Designing an antibody Fv against an archaeal ParE toxin

The target is the ParE toxin of a parDE type II toxin-antitoxin system from an uncultured archaeon: MVNFEVLIDEDAQKFLDNLPEKNQENVRSKLMLLEEDPFPGPGGNKELLNPKQKKLYRLHISRNYTAFYHIFSEEKTVRILWLGHIGQAHNLYGRFKN

The starting antibody Fv has these heavy-chain and light-chain variable domains: VH: QVQLQESGPGLVAPSQSLSITCTVSGFSLTDYPVNWVRQPPGKGLEWLGMIFDDGITDYNSALKSRLSISKDNSKSQVFLKMNSLHTDDTARYYCARLYDGEGLYWGQGTTLTVSS VL: DIVLTQSPASLSASVGETVTITCRASGNIGNDLAWYQQKQGKSPQLLVYYADNLADGVPSRFSGSGSGTQYSLKINSLQPEDFGSYYCQHLFIVPLTFGGGTKLEIK

Backbone model:
């Protein structure tokens, strides 16, 4: 068993399912890397955006995709809340203006 | 080698429409978004809009009513159309590839002059 | 829309000096900030991405820093080829706006 289980929420799954099959495979492979290490590191493609409230993390995925996720360390679970194009997470961005 | 090259009319009268073509090579329009940015003479950069790999577009909200971005993936071309031109639309117009969320990689730009 | 405020608007410096240009965001943009250099008559070129990563081929005398709402571009030991204009841009939420620019001139 890997360190974390990655769960994809319904809205993120809908976006993923509408991508071309090649792009779906690429996105899934990048999300699977969160199973081993969901925390920010060198390079900057993972980042903690809201450290003082419910912690919200962002993963930039190759080409132009972005995932927003929560880490539940005690449950060893990562939940992908949103997946979409860079710059288009309008419903989530209101929580980051602080 | 990645290249973007803009081509447009050069000179246009006020109230007319602008159409600029961005021809790309070295990458596929089905893989990367393309942005449009302009720069009036002696001034800063203004983001106009973008078209994503799947054809979804977003626009500068102040200009949205006058802008249209489209593409032809098979011809490797992205199109910027702007209606109801003013002299204030005089600028250098750039297309640019957005790479992996990092930043923009720019064409050479083409100058548009809006004058009677 | 997120507004980026760059300062200073213009700056004079001598070759060999160290300069710092700042960019302030009106809302949290994390590390989704890029820096560009534009020499007169040329297209902008990417210098820094994700706030502190140097683009390929950029000399190590350039460095970016910052997160949240405050960002800096630092140029150590200025060279003659560093004079020109510098812009920040955020890539957090559309519209992907630019700062107003900083013109760096030789003293």
């Amino acid at each position: 068993m890997v360190n974390f289980e990655v769960l994809i929420d319904e809205d993120a799954q809908k976006f993923l399912d509408n991508l071309p099959e090649k792009n779906q495979e690429n996105v899934r492979s990048k999300l699977m890397l969160l199973e081993e290490d969901p925390f920010p590191g060198p390079g900057g493609n993972k980042e903690l955006l809201n450290p003082k409230q419910k912690k919200l993390y962002r993963l930039h995925i190759s080409r132009n995709y972005t995932a927003f996720y929560h880490i539940f360390s005690e449950e060893k679970t990562v939940r992908i809340l949103w997946l979409g194009h860079i710059g288009q997470a309008h419903n989530l961005y209101g929580r980051f203006k602080n | 080698q990645v290249q973007l090259q803009e081509s447009g009319p050069g000179l246009v009268a006020p109230s007319q429409s602008l159409s600029i073509t961005c021809t790309v090579s070295g990458f596929s329009l089905t893989d990367y978004p393309v942005n449009w940015v302009r720069q009036p003479p002696g001034k800063g950069l203004e983001w106009l809009g973008m078209i994503f790999d799947d054809g979804i577009t977003d626009y500068n909200s102040a200009l949205k009513s006058r802008l249209s971005i489209s593409k032809d993936n098979s011809k490797s071309q992205v199109f910027l159309k702007m209606n109801s031109l003013h002299t204030d639309d005089t600028a250098r117009y750039y297309c640019a590839r957005l790479y992996d969320g990092e930043g923009l990689y720019w064409g050479q730009g083409t100058t548009l002059t809006v004058s009677s | 829309d997120i507004v980026l405020t760059q300062s200073p608007a213009s700056l004079s410096a001598s070759v060999g000096e160290t300069v710092t240009i700042t960019c302030r965001a009106s809302g949290n943009i994390g590390n989704d900030l890029a820096w560009y250099q534009q020499k007169q008559g040329k297209s902008p070129q990417l210098l820094v991405y994700y706030a502190d990563n140097l683009a390929d081929g950029v000399p190590s005398r350039f460095s970016g820093s910052g997160s949240g709402t405050q960002y800096s571009l630092k140029i150590n030991s200025l060279q003659p080829e560093d004079f020109g204009s510098y812009y920040c841009q955020h890539l957090f939420i559309v519209p992907l706006t630019f700062g107003g620019g900083t013109k760096l001139e030789i003293k």

Residues are numbered sequentially along each chain, not by an antibody scheme. At the outset, the heavy chain meets the target's Ser62 to Tyr65, His85 and Gln88. The light chain covers the target's Gly43 to Asn45 loop, strand residues Glu47, Arg58 and His60, and Gly87, His90, Tyr93 and Phe96. All structures and effects here come from computational prediction, not measurement. Each design is compared with the parent, the best design up to that point.

Which direction does predicted binding move with light-chain N31E? Sharply downward. The parent's Asn31 hydrogen-bonds to the target's Gly44 backbone and Arg58, and lies against Glu47, bonding to it through its own backbone. With glutamate, no reliable bound arrangement emerges. A longer, negative side chain probably clashes electrostatically with Glu47, and it lacks the amide's hydrogen-bond donor. Asn31 stays.

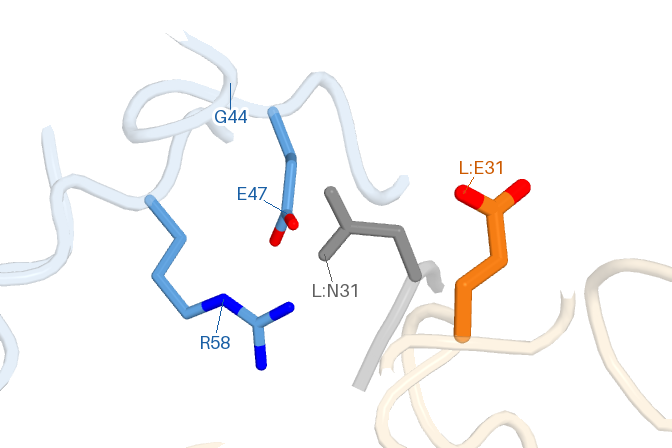
Light-chain N31E is shown near the target's Gly44, Glu47 and Arg58, with the old side chain gray, the new one orange and target residues blue. Throughout, dashed lines are the polar contacts of just the one model drawn; the text follows the consensus of the predictions, so the two can differ.

Does predicted binding rise after light-chain F92L? Yes, it rises. Phe92 rests against the target's Tyr93 and Phe96, with a backbone hydrogen bond to Tyr93. Leucine gives up that bond and Phe96, but keeps touching Tyr93 and reaches Phe68. Heavy-chain Leu98 also gains contact with the target's Ile86, and light-chain Asp32 and Val94 with Arg58 and His90, respectively. The smaller hydrophobic side chain may let the surfaces settle closer. This design becomes the parent.

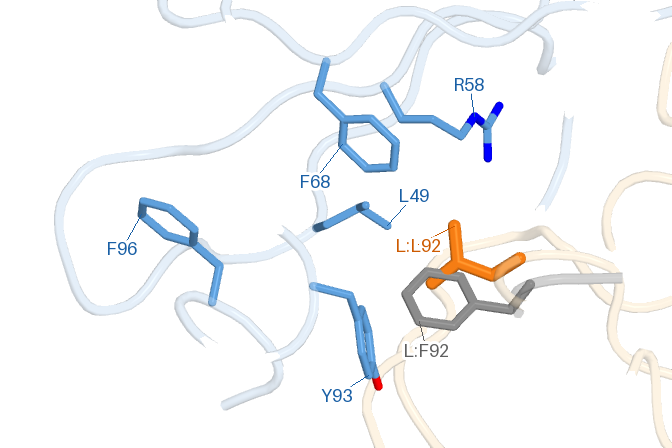
Light-chain F92L is shown with the target's Leu49, Arg58, Phe68, Tyr93 and Phe96.

What happens to binding in the heavy-chain I56M variant? It is predicted to stay put. Ile56 leans on the target's His85, whereas methionine only grazes Gln88. Heavy-chain Asp53 picks up a hydrogen bond to His85, which may offset the loss. The parent is unchanged.

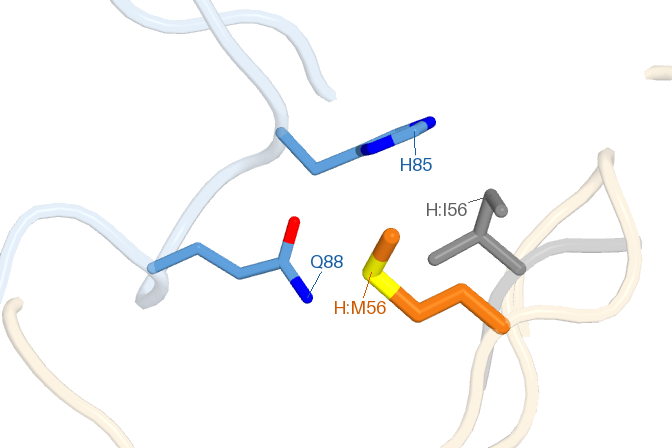
Heavy-chain I56M is shown beside the target's His85 and Gln88.

How would you describe the impact of light-chain V94L on predicted binding? Positive. Val94 touches the target's Gly87 and His90 and makes a backbone-to-backbone hydrogen bond with Gly87. Leucine preserves both Gly87 interactions, reaches Gln88, and trades packing against His90 for a backbone hydrogen bond to it. Light-chain Leu92 gains contact with the target's Arg58, although heavy-chain Asp58 loses its bond to Gln88. Leucine's extra reach seems to suit this loop, and the new parent carries both F92L and V94L.

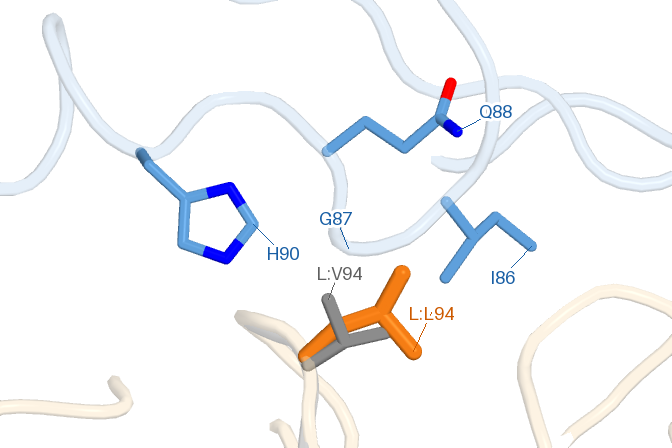
Light-chain V94L is shown with the target's Ile86, Gly87, Gln88 and His90.

Which way does predicted binding move with light-chain G27E? Downward. Gly27 only brushes the target's Tyr93, while glutamate forms a salt bridge with Lys97. However, light-chain Ile2 loses contact with the target's Tyr93, and Leu92 with its Leu49 and Arg58. A probably exposed charge pair seems poor compensation for that packing, so Gly27 stays.

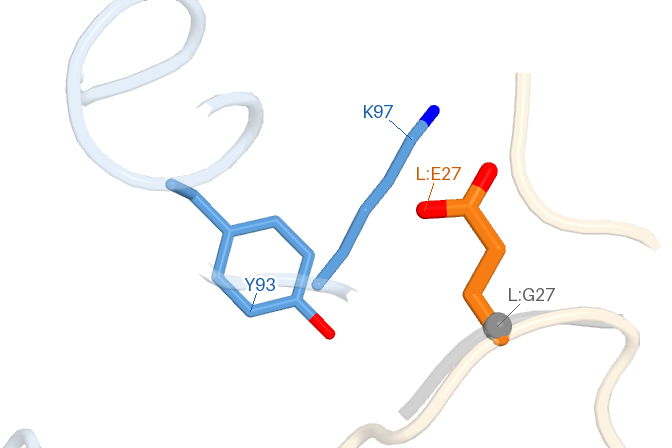
Light-chain G27E is shown near the target's Tyr93 and Lys97.

Is binding predicted to rise after light-chain G30R? No, it falls steeply. Gly30 makes glancing contact with the target's Glu47 and Leu49. Arginine could in principle pair with Glu47, yet the variant has no dependable modelled complex. There may be no room for it, or the loop may need glycine's backbone freedom. The swap is dropped.

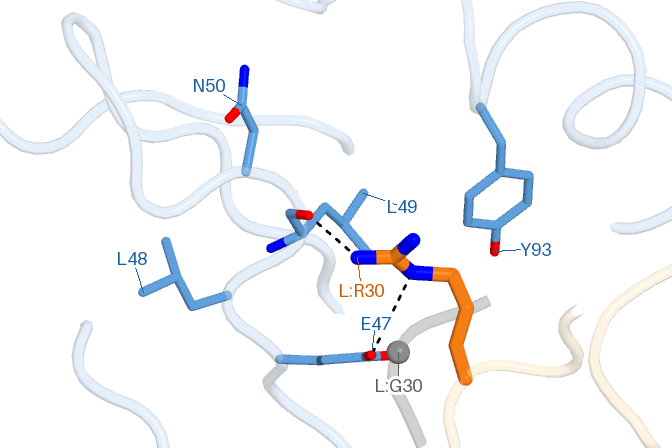
Light-chain G30R is shown with the target's Glu47, Leu48, Leu49, Asn50 and Tyr93.

What happens to predicted binding in the heavy-chain I56G variant? It stays about level. Removing the side chain ends the contact with the target's His85 and leaves no consistent contact in its place. Since methionine is also tolerated, this position probably contributes little. The parent keeps Ile56.

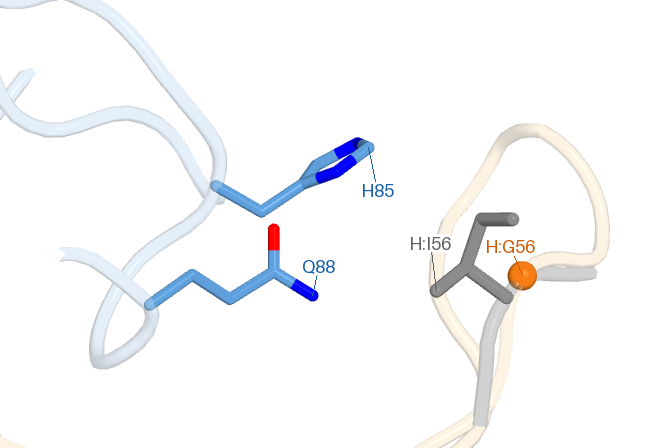
Heavy-chain I56G is shown beside the target's His85 and Gln88.

How would you describe the predicted impact of light-chain D32L on binding? Strongly negative. Asp32 nestles against the target's Arg58 and His60, forming a salt bridge with the first and a hydrogen bond with the second. Leucine is similar in shape but can make neither bond, which may explain why the variant finds no convincing placement. Asp32 stays.

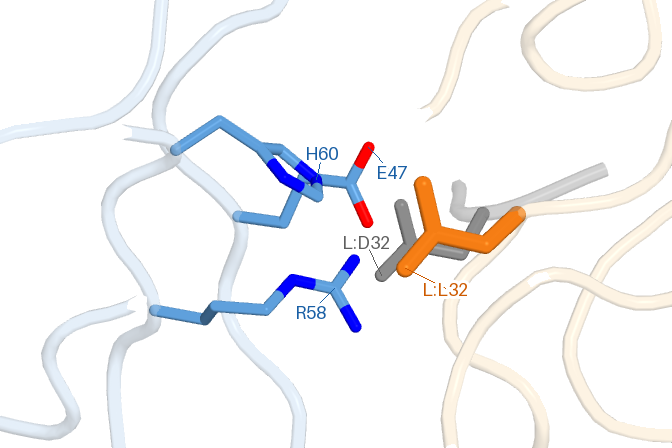
Light-chain D32L is shown with the target's Glu47, Arg58 and His60.

In which direction does light-chain L91A move predicted binding? Downward. Leu91 only skims the target's His60 and Ile86, and alanine skims Ile86 and Gly87, so the larger changes lie elsewhere. Heavy-chain Asp31 loses its salt bridge to the target's Arg63, heavy-chain Asp100 its contact with Ser62, and light-chain Asp32 its packing against Arg58. New contacts with the target's Arg63 and Phe96 do not compensate. Leu91 may brace the surrounding loops, and it is retained.

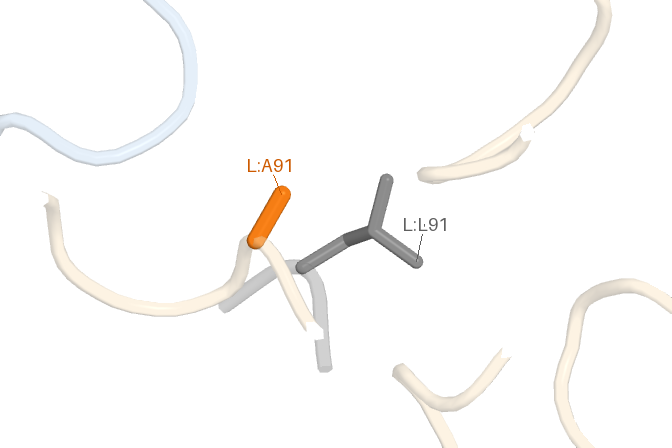
Light-chain L91A is shown with no target residue close enough to be drawn.

Does light-chain N31D raise predicted binding? No, it lowers it greatly. Aspartate matches asparagine in size, yet no trustworthy complex forms to preserve the bonds to the target's Gly44, Glu47 and Arg58. With glutamate faring similarly, the likely problem is the negative charge or the missing amide donor, more than length. Asn31 remains.

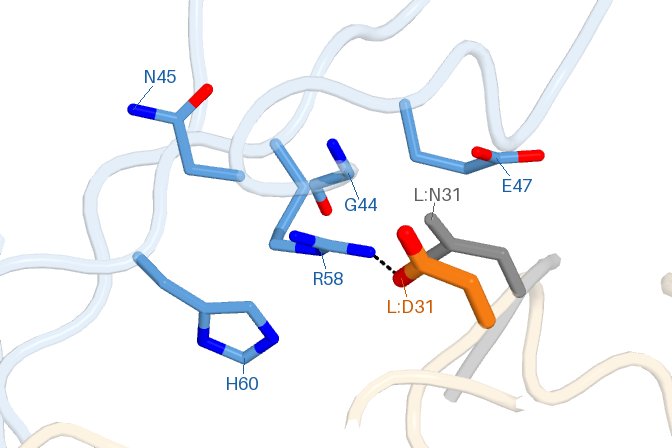
Light-chain N31D is shown with the target's Gly44, Asn45, Glu47, Arg58 and His60.

What happens to binding in the light-chain D32E variant? It is predicted to drop sharply. Glutamate keeps the charge, but the Fv no longer settles reliably on the target. Engaging the target's Arg58 and His60 together apparently requires aspartate's short reach as well as its carboxylate. The parent stands.

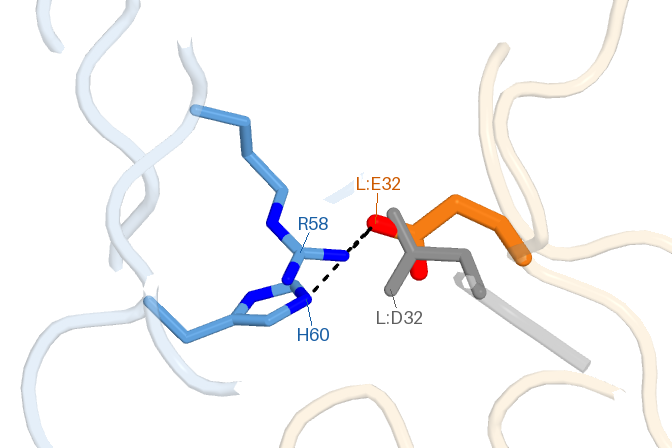
Light-chain D32E is shown beside the target's Arg58 and His60.

How would you describe the effect of heavy-chain D31Q on predicted binding? Negligible. Asp31 forms salt bridges with the target's Lys22 and Arg63, lies against Arg63, and bonds to Asn64 through its backbone. Glutamine keeps only the backbone bond. These charge pairs seem to add little, perhaps because water competes for them. The swap is not carried forward.

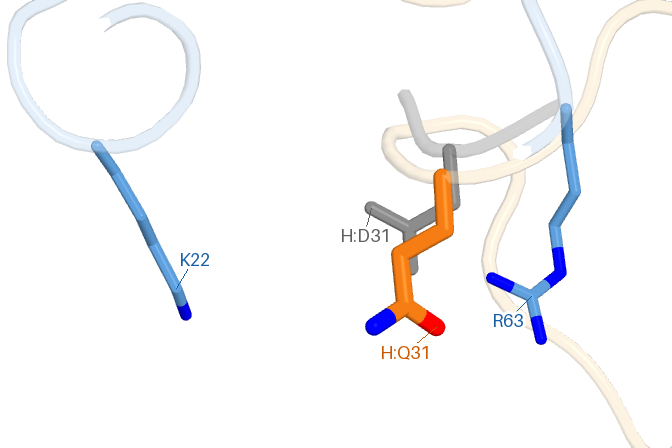
Heavy-chain D31Q is shown near the target's Lys22 and Arg63.

Which direction does predicted binding take with light-chain D32K? Steeply downward. Lysine puts a long, positive side chain where aspartate pairs with the target's Arg58 and His60, and no credible complex results. Repulsion from Arg58 probably compounds the loss of the short carboxylate that leucine and glutamate also lack. Asp32 is kept.

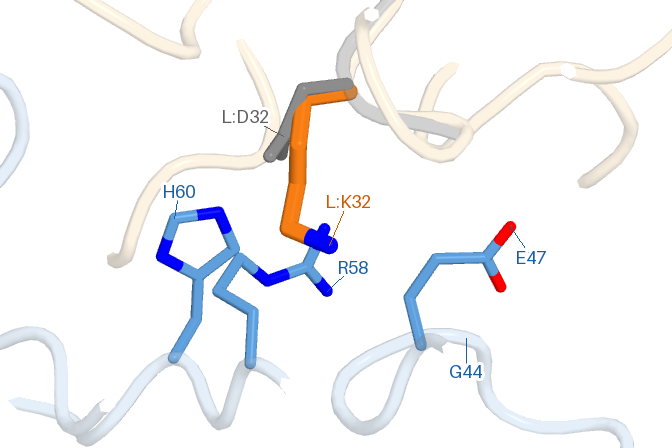
Light-chain D32K, laid onto the parent's pose, is shown with the target's Gly44, Glu47, Arg58 and His60.

Does predicted binding rise after light-chain L94I? No, it falls. Isoleucine keeps the backbone bonds to the target's Gly87 and His90, but packs against His90 instead of Gln88, while heavy-chain Asp58 regains its bond to Gln88. This resembles the valine arrangement. Both residues branch next to the backbone, so leucine's more distant branch may fit better. Leu94 stays.

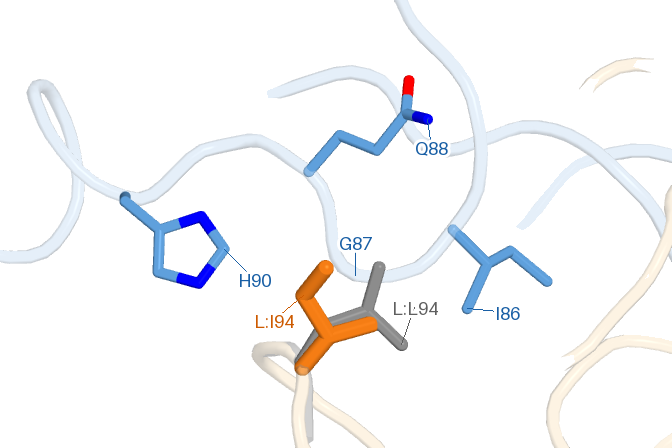
Light-chain L94I is shown with the target's Ile86, Gly87, Gln88 and His90.

What happens to predicted binding in the light-chain G30M variant? It goes far down. Replacing the glycine that brushes the target's Glu47 and Leu49 again leaves the bound arrangement uncertain. Methionine is neutral, so bulk or backbone shape explains both swaps here better than charge does. Gly30 remains.

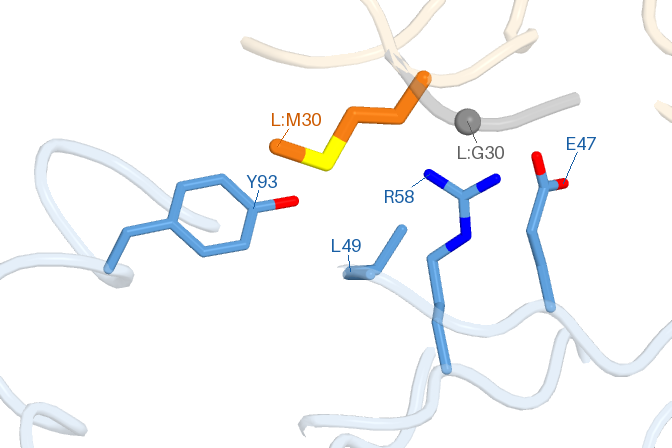
Light-chain G30M is shown with the target's Glu47, Leu49, Arg58 and Tyr93.

How would you describe the impact of heavy-chain G101T on predicted binding? Strongly negative. Gly101 scarcely meets the target's His60 and Ile86, whereas threonine presses against both. Other contacts with the target's Arg63 and Ile86 appear, but the same three interactions vanish as with light-chain L91A, at Arg63, Ser62 and Arg58. Threonine may wedge the surfaces apart or distort the loop, though the contacts alone do not explain so large a fall. Gly101 stays.

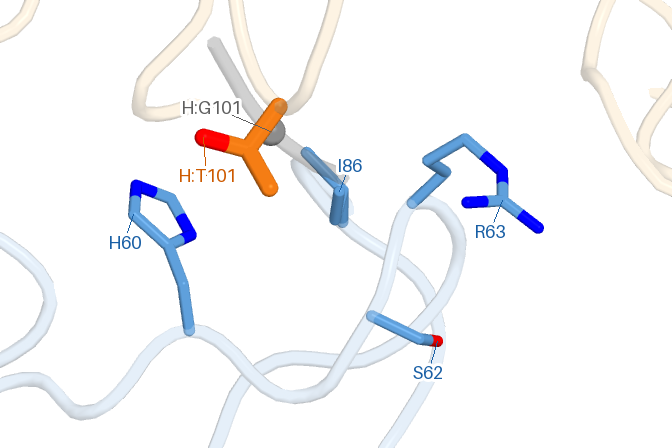
Heavy-chain G101T is shown with the target's His60, Ser62, Arg63 and Ile86.

The best design overall carries light-chain F92L/V94L: VH: QVQLQESGPGLVAPSQSLSITCTVSGFSLTDYPVNWVRQPPGKGLEWLGMIFDDGITDYNSALKSRLSISKDNSKSQVFLKMNSLHTDDTARYYCARLYDGEGLYWGQGTTLTVSS VL: DIVLTQSPASLSASVGETVTITCRASGNIGNDLAWYQQKQGKSPQLLVYYADNLADGVPSRFSGSGSGTQYSLKINSLQPEDFGSYYCQHLLILPLTFGGGTKLEIK

It is predicted to bind far better than the starting Fv, with moderate confidence in the modelled interface.

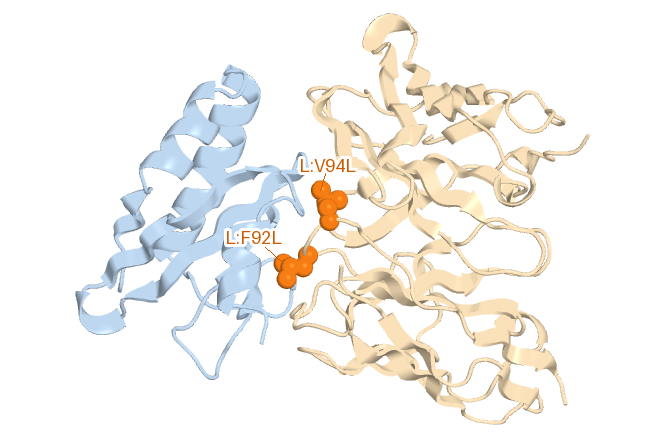
The whole final complex is shown with the target pale blue, the binder pale orange and the side chains that differ from the start as orange spheres.

Against this target, the predictions favor a precise polar core: light-chain Asn31, a neutral amide facing the target's Gly44, Glu47 and Arg58, and light-chain Asp32, a short acid meeting Arg58 and His60. Beside it, they favor leucine at light-chain 92, against the target's Leu49, Arg58, Phe68 and Tyr93, and at light-chain 94, along Gly87, Gln88 and His90. Light-chain Leu91 is worth keeping, as are the glycines at light-chain 27 and 30 and heavy-chain 101. Heavy-chain 31 and 56 tolerate the swaps tried. The predictions argue against acids at light-chain 31, a longer, hydrophobic or positive residue at light-chain 32, bulk at the glycines, and trading established packing for a new salt bridge.